# Side-chain changes in a minibinder against ribosomal protein uL18

The starting design is an 84-residue minibinder that lays its strands against a largely β-stranded face of bacterial uL18, a protein of the large ribosomal subunit.

Target sequence: MKHTKTEKRERRKMHIRKNLNGTSVKPRVFVFKSNKYFYAGVADDEKSIVLMSKMVHKKEEDIVKMAKTFASDLKKKKIEVAVFDRSGYRYHGLIAAFADELRNNGIKI

Starting binder: GEEEEGFVEREFVDKNGRRRLAVMPRKPIGRLAPVPVVNLDADEPEQVLVALPYDPSLSAEEILDRLIRAYLENPEAVEAYLNQ

In silico complex, binder last:
């Protein structure tokens, strides 16, 4: 089964994502969710390390409470600006609740 | 729905008989693919986060299968990797 040039192009476009690499100065805050849990962490893509990570049950109240702690921990690390990585999720619901709470606590994303 | 677009999960039993859940986003962005390995038998939510250089030529399923084999072979080494 061979694909035309146009079909190959469309498949590559579907795999192209924003390159949201974080740096040591402006790290990448990533989030994603699974069936039961919500995950968040901070990546320094230049050093290929994760600076912190958290997991909570996928409930808005737990996510907002964790986001407050997450923001405090970021400030302790002198991180006040970050690139926000939605991991392909739409910006609404639980993802937005997490991001909004980070912003409310002084993190620029 | 979300399972096909958002994440992949694999449940397995580790060397100590504990149920574990390896999870990753199906479409990671950036150079690192985060893979929480959750302890399903813990009284409170507990995970070890494994962060792998992302290889877009591999499916998320293949990445998880490889990670699980490595975890079963030497879980202490995988968990210590994050403390470098």

At the centre, binder Val23, Pro25, Pro34 and Pro36 cover an aromatic patch formed by target Phe30, Phe32 and Tyr39. The binder's fourth strand meets target Val50, Ser53 and Met55, while its first lies against target Ser34 and Asn35. All structures here, and all gains, losses and neutral effects, are computed estimates rather than measurements. Each round alters the parent, the best design so far.

## Round 1: V38R

Binder Val38, on the third strand, rests against target Tyr37 and Met55. After V38R, predicted affinity is lower, and the parent stands. Arginine keeps both contacts and hydrogen-bonds to target Tyr37, but the pose shifts and binder Glu9 loses its hydrogen bond to target Asn35. The long, charged side chain may disturb more than it adds.

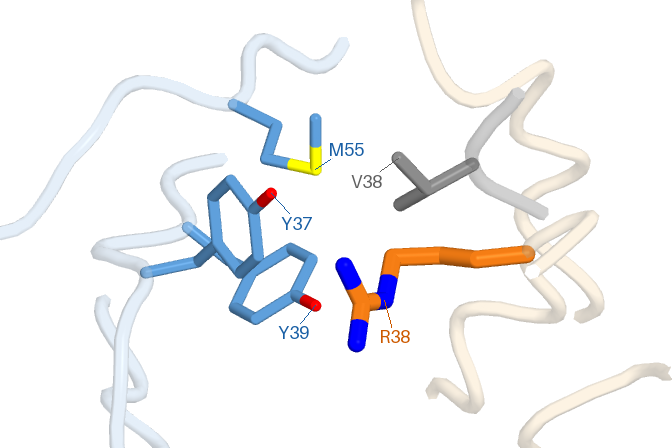
V38R, with the old side chain gray, the new one orange, and target Tyr37, Tyr39 and Met55 blue. Here and below, any dashes link polar atoms that lie close in one sampled model; only those that persist from model to model count as bonds in the text.

## Round 2: Q47Y

Binder Gln47, on the fourth strand, touches only target Met55. The computed binding outlook for Q47Y is likely positive, and the variant becomes the parent. Tyrosine lies against target Lys54 and Met55, hydrogen-bonding to the Ser53 side chain and the backbone of Ser53 and Lys54. Its ring probably supplies packing while positioning the hydroxyl for these bonds.

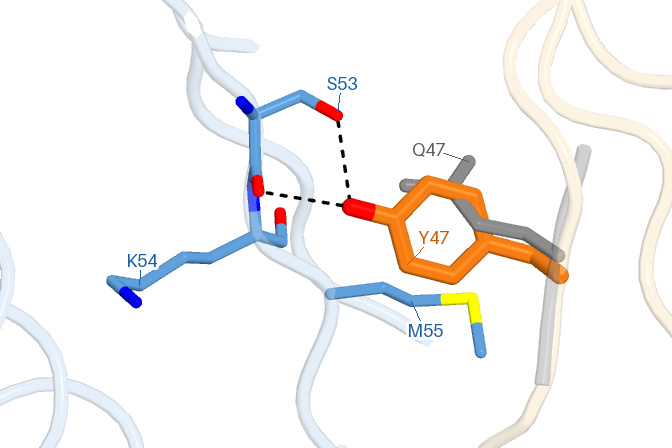
Q47Y beside target Ser53, Lys54 and Met55, with the old binder overlaid on the new pose.

## Round 3: Y54R

Binder Tyr54 sits in a loop without lasting target contact. With Y54R, modelled binding holds about steady, and tyrosine stays. Arginine also finds no partner, which probably explains the indifference.

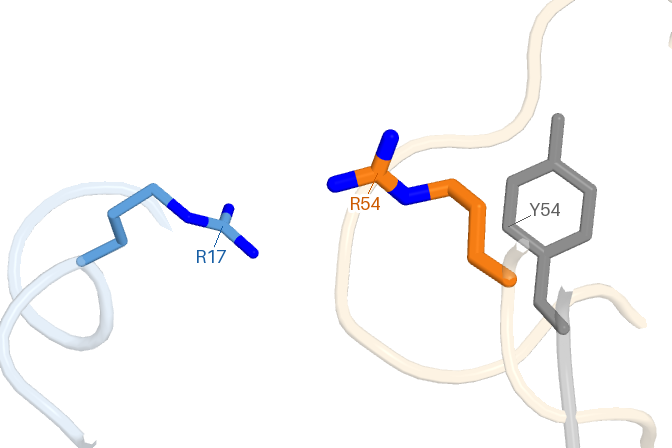
Y54R with target Arg17.

## Round 4: P36F

Binder Pro36, on the third strand, meets target Phe32 and Tyr39. By the model's reckoning, the P36F variant is a stronger binder than the parent, which it replaces. The pose adjusts, and phenylalanine keeps both partners while adding target Phe30 and Ser53. A broad ring appears to cover this aromatic patch more fully.

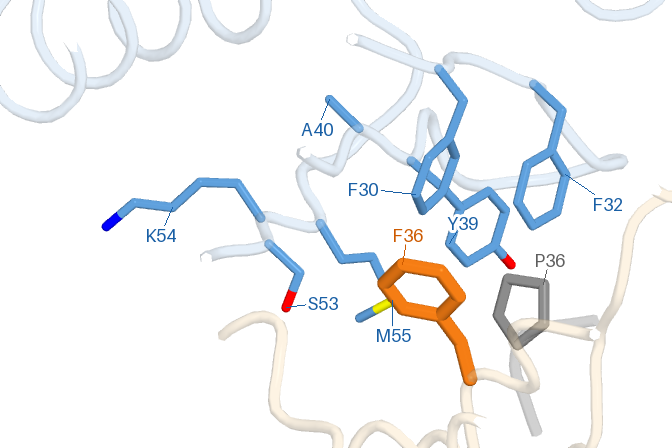
P36F among target Phe30, Phe32, Tyr39 and Ser53.

## Round 5: E5S

Binder Glu5, in the N-terminal loop, has no regular target partner. Predicted affinity following E5S turns out essentially unchanged, and the change is dropped. Serine is equally unengaged, suggesting that this charge matters little.

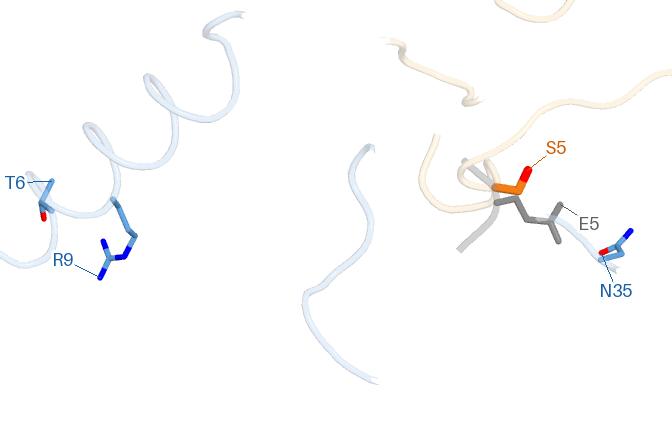
E5S with target Thr6, Arg9 and Asn35.

## Round 6: F36M

Binder Phe36 spans target Phe30, Phe32, Tyr39 and Ser53. After F36M, computed affinity is much lower, so phenylalanine remains. Methionine reaches only target Phe32 and Tyr39, and binder Pro45 parts from target His57. A flexible hydrophobic chain seems a poor substitute for a flat ring.

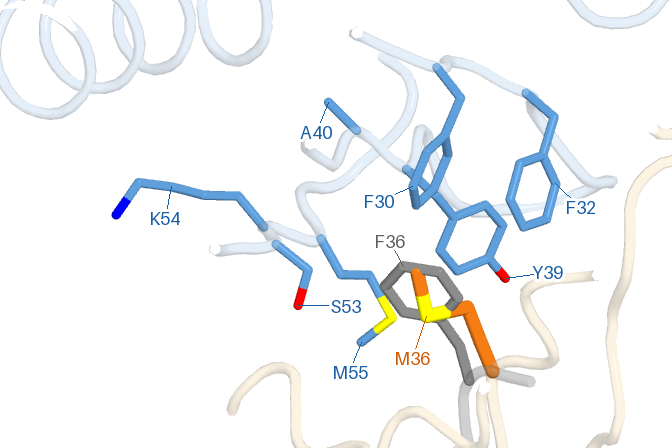
F36M among target Phe30, Phe32, Tyr39 and Ser53.

## Round 7: F36T

F36T replaces the same ring, with its four target partners, by threonine. Binding drops sharply, per the model, and the parent is kept. Threonine touches only target Tyr39, and in the shifted pose binder Ile29 loses its backbone hydrogen bond to target Arg28. The side chain is probably too small and polar for the patch.

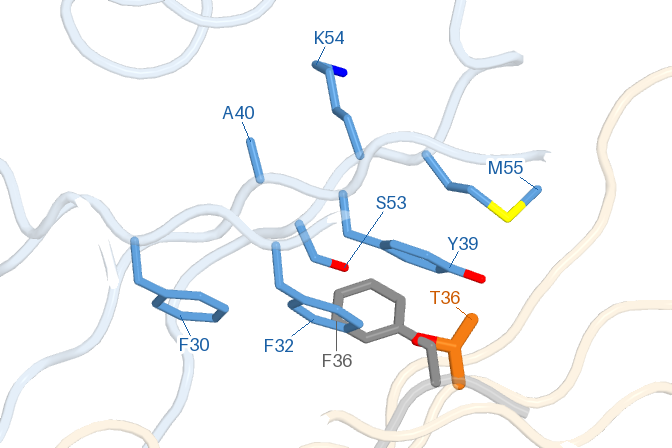
F36T among target Phe30, Phe32, Tyr39 and Ser53.

## Round 8: Y47V

Binder Tyr47 lies along target Ser53, Lys54 and Met55, hydrogen-bonding to the first two. The Y47V variant is predicted to bind far more weakly than the parent and is discarded. Valine retains only target Met55, the hydrogen bonds vanish, and the binder moves. As glutamine also reached only Met55, tyrosine's combination of ring and hydroxyl appears important.

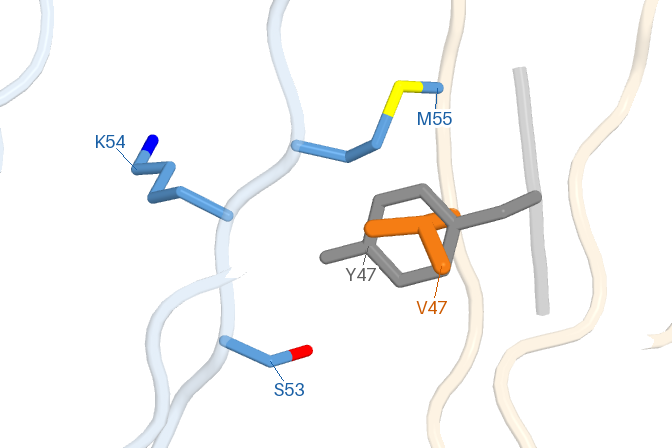
Y47V beside target Ser53, Lys54 and Met55.

## Round 9: F36R

F36R puts a positive charge where binder Phe36 meets the target's aromatic patch and Ser53. Expected affinity turns out far lower, and the parent stands. No reliable pose emerges, so contacts cannot be assigned, although burying a charge against this largely nonpolar surface would plausibly be costly.

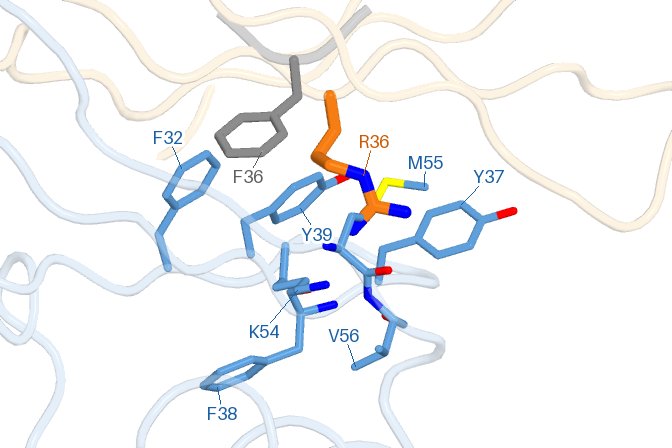
F36R overlaid on the earlier pose, with target Phe32, Tyr37, Tyr39 and Met55.

## Round 10: F36L

F36L exchanges the binder ring contacting target Phe30, Phe32, Tyr39 and Ser53 for a branched aliphatic group. After this change, predicted affinity is lower, and Phe36 is retained. Leucine holds target Phe32 and Tyr39 in a shifted pose, presumably covering less surface. These contacts do not explain why it costs less than methionine.

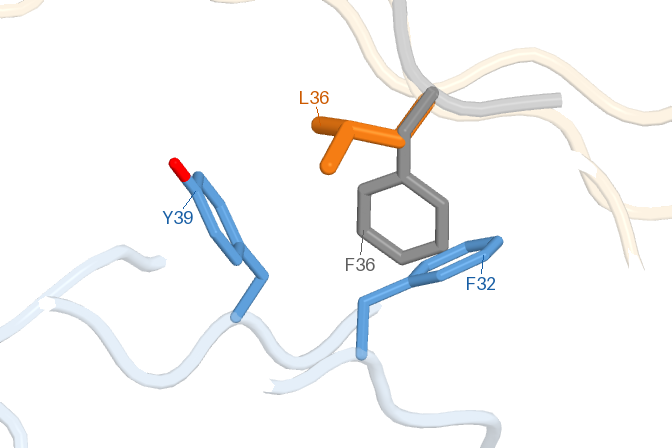
F36L beside target Phe32 and Tyr39, with the old binder overlaid on the new pose.

## Round 11: L32G

Binder Leu32, on the third strand, leans on target Ser48 and Ile49. The modelled binding outlook for L32G is likely negative, so leucine stays. Glycine makes no lasting contact, the pose shifts, and binder Pro34 and Phe36 both leave target Phe30. Lost packing and a more flexible backbone may each loosen the strand.

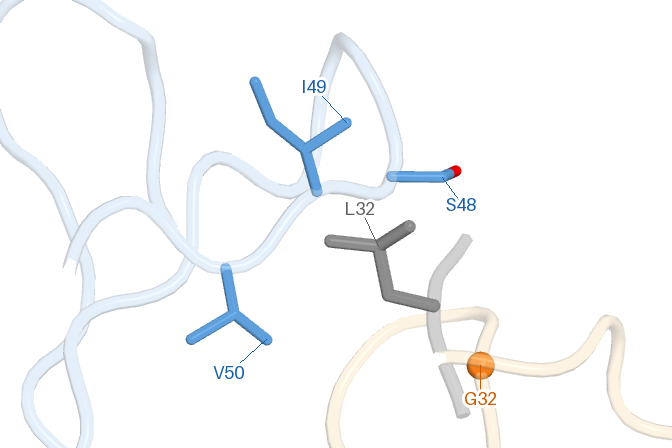
L32G beside target Ser48, Ile49 and Val50.

## Round 12: G1N

Gly1, at the binder's N-terminus, does not engage the target. With G1N, binding stays about level in the model, and the parent continues. Asparagine likewise forms no stable contact, apparently lying too far away.

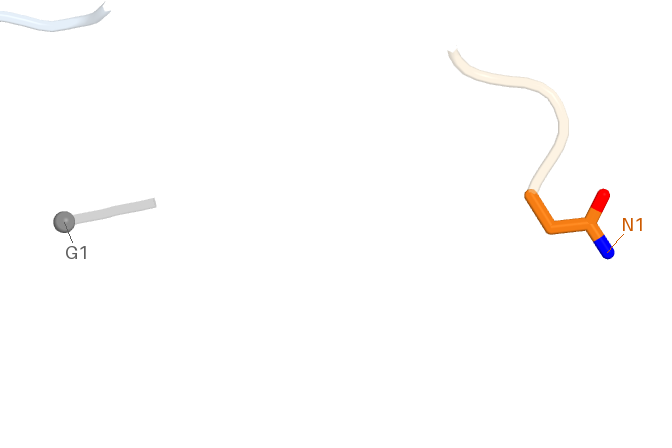
G1N, with the old binder overlaid on the new pose and no target residue near enough to draw.

## Round 13: P45Y

Binder Pro45, in a loop, contacts target Tyr37, Met55 and His57. By the model's reckoning, P45Y binds about as well as the parent, and it is not adopted. Tyrosine adds target Val56 and a hydrogen bond to the His57 backbone. However, binder Tyr47 stops packing against target Lys54, which may offset the gain.

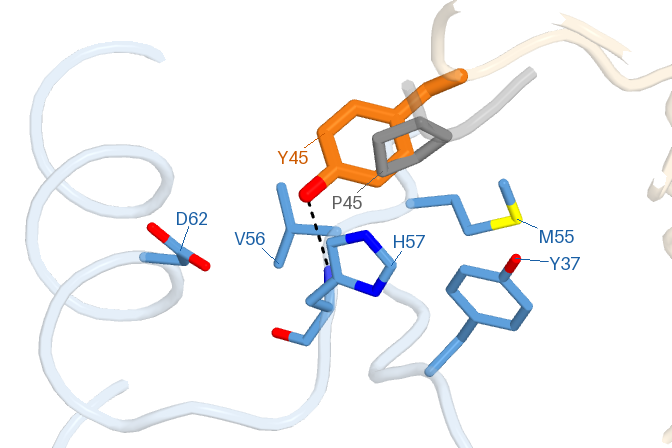
P45Y among target Tyr37, Met55, Val56 and His57.

## Round 14: E3F

Binder Glu3, in the N-terminal loop, makes no persistent target contact. Computed affinity following E3F turns out higher, and the variant becomes the parent. Phenylalanine settles against target Gly88 and Tyr89, plausibly because glycine's exposed backbone and the neighbouring ring suit a flat side chain. The pose also shifts: binder Lys27 hydrogen-bonds to target Asn21 but nears the like-charged target Arg28, so the new packing may not act alone.

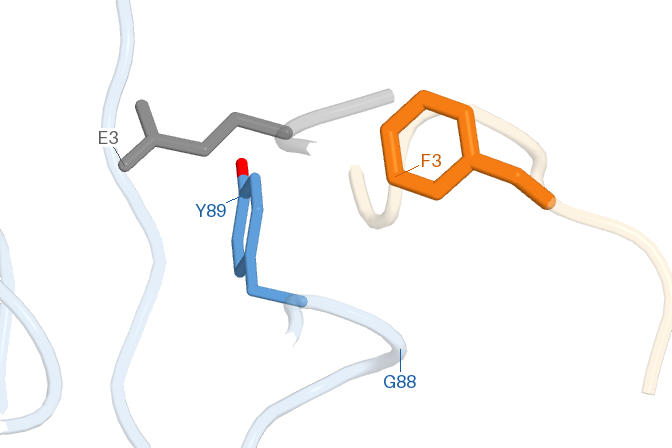
E3F beside target Gly88 and Tyr89, with the old binder overlaid on the new pose.

## Round 15: L49Q

Binder Leu49, on the fourth strand, touches target Val50. After L49Q, predicted affinity is lower, and leucine is kept. Glutamine preserves the contact, but its polar amide probably suits valine less well. Elsewhere, binder Lys27 trades its hydrogen bond with target Asn21 for a salt bridge with target Asp85.

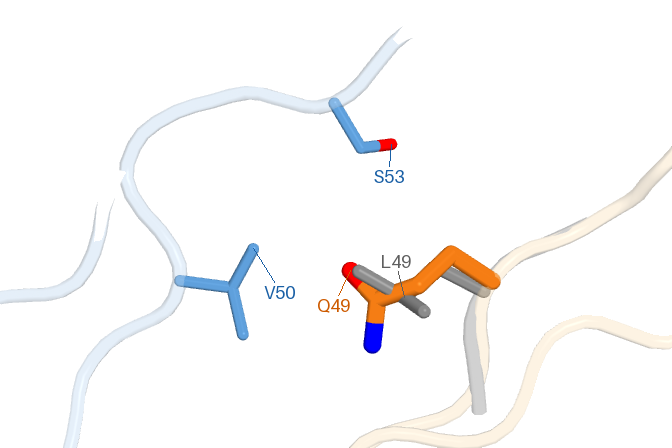
L49Q beside target Val50 and Ser53.

## Round 16: R18E

Binder Arg18, on the second strand, has no consistent target partner. The computed binding outlook for R18E is likely negative, and the parent stands. Glutamate also lacks a partner, yet the pose shifts and hydrogen bonds elsewhere rearrange. Direct contacts do not explain the loss.

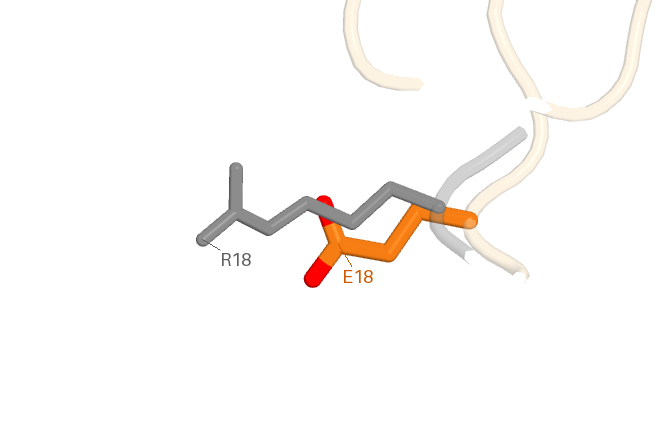
R18E, with no target residue near enough to draw.

## Round 17: F36I

In this parent, binder Phe36 contacts target Phe32, Tyr39 and Ser53. With F36I, modelled binding falls steeply, and the change is rejected. Isoleucine keeps the two aromatic partners but loses Ser53, and the binder adopts a different pose. Its compact, β-branched shape probably cannot match the ring's reach.

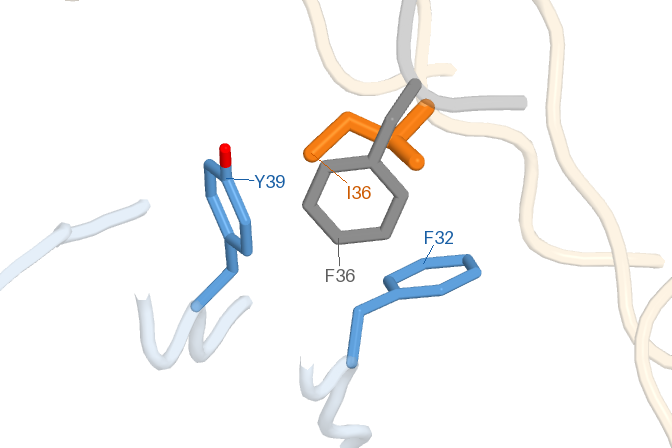
F36I beside target Phe32 and Tyr39, with the old binder overlaid on the new pose.

## The resulting design

The best design carries E3F/P36F/Q47Y. It is predicted to bind far better than the starting design, with a confidently modelled interface.

Final binder: GEFEEGFVEREFVDKNGRRRLAVMPRKPIGRLAPVFVVNLDADEPEYVLVALPYDPSLSAEEILDRLIRAYLENPEAVEAYLNQ

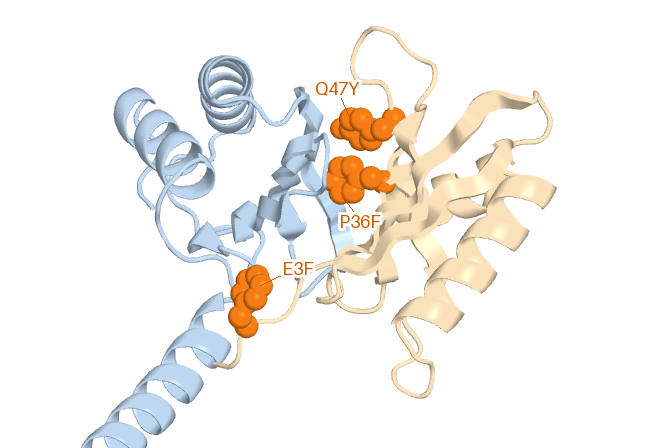
The final complex, with the target pale blue, the binder pale orange, and the E3F/P36F/Q47Y side chains as orange spheres.

## What this target favors

The predictions favor aromatic side chains at three binder positions. Phenylalanine at 36 covers target Phe32 and Tyr39 and reaches Ser53, outperforming every aliphatic, polar or charged alternative tried. Tyrosine at 47 combines packing with hydrogen bonding along the target strand from Ser53 to Met55. Phenylalanine at 3 extends the interface to target Gly88 and Tyr89.

Around these anchors, the predictions favor keeping nonpolar binder Leu32, Val38 and Leu49, and avoiding glycine, arginine and glutamine there, respectively. They also disfavor reversing the charge of binder Arg18. The changes tried at binder loop positions 1, 5, 45 and 54 make little predicted difference, even where they add contacts.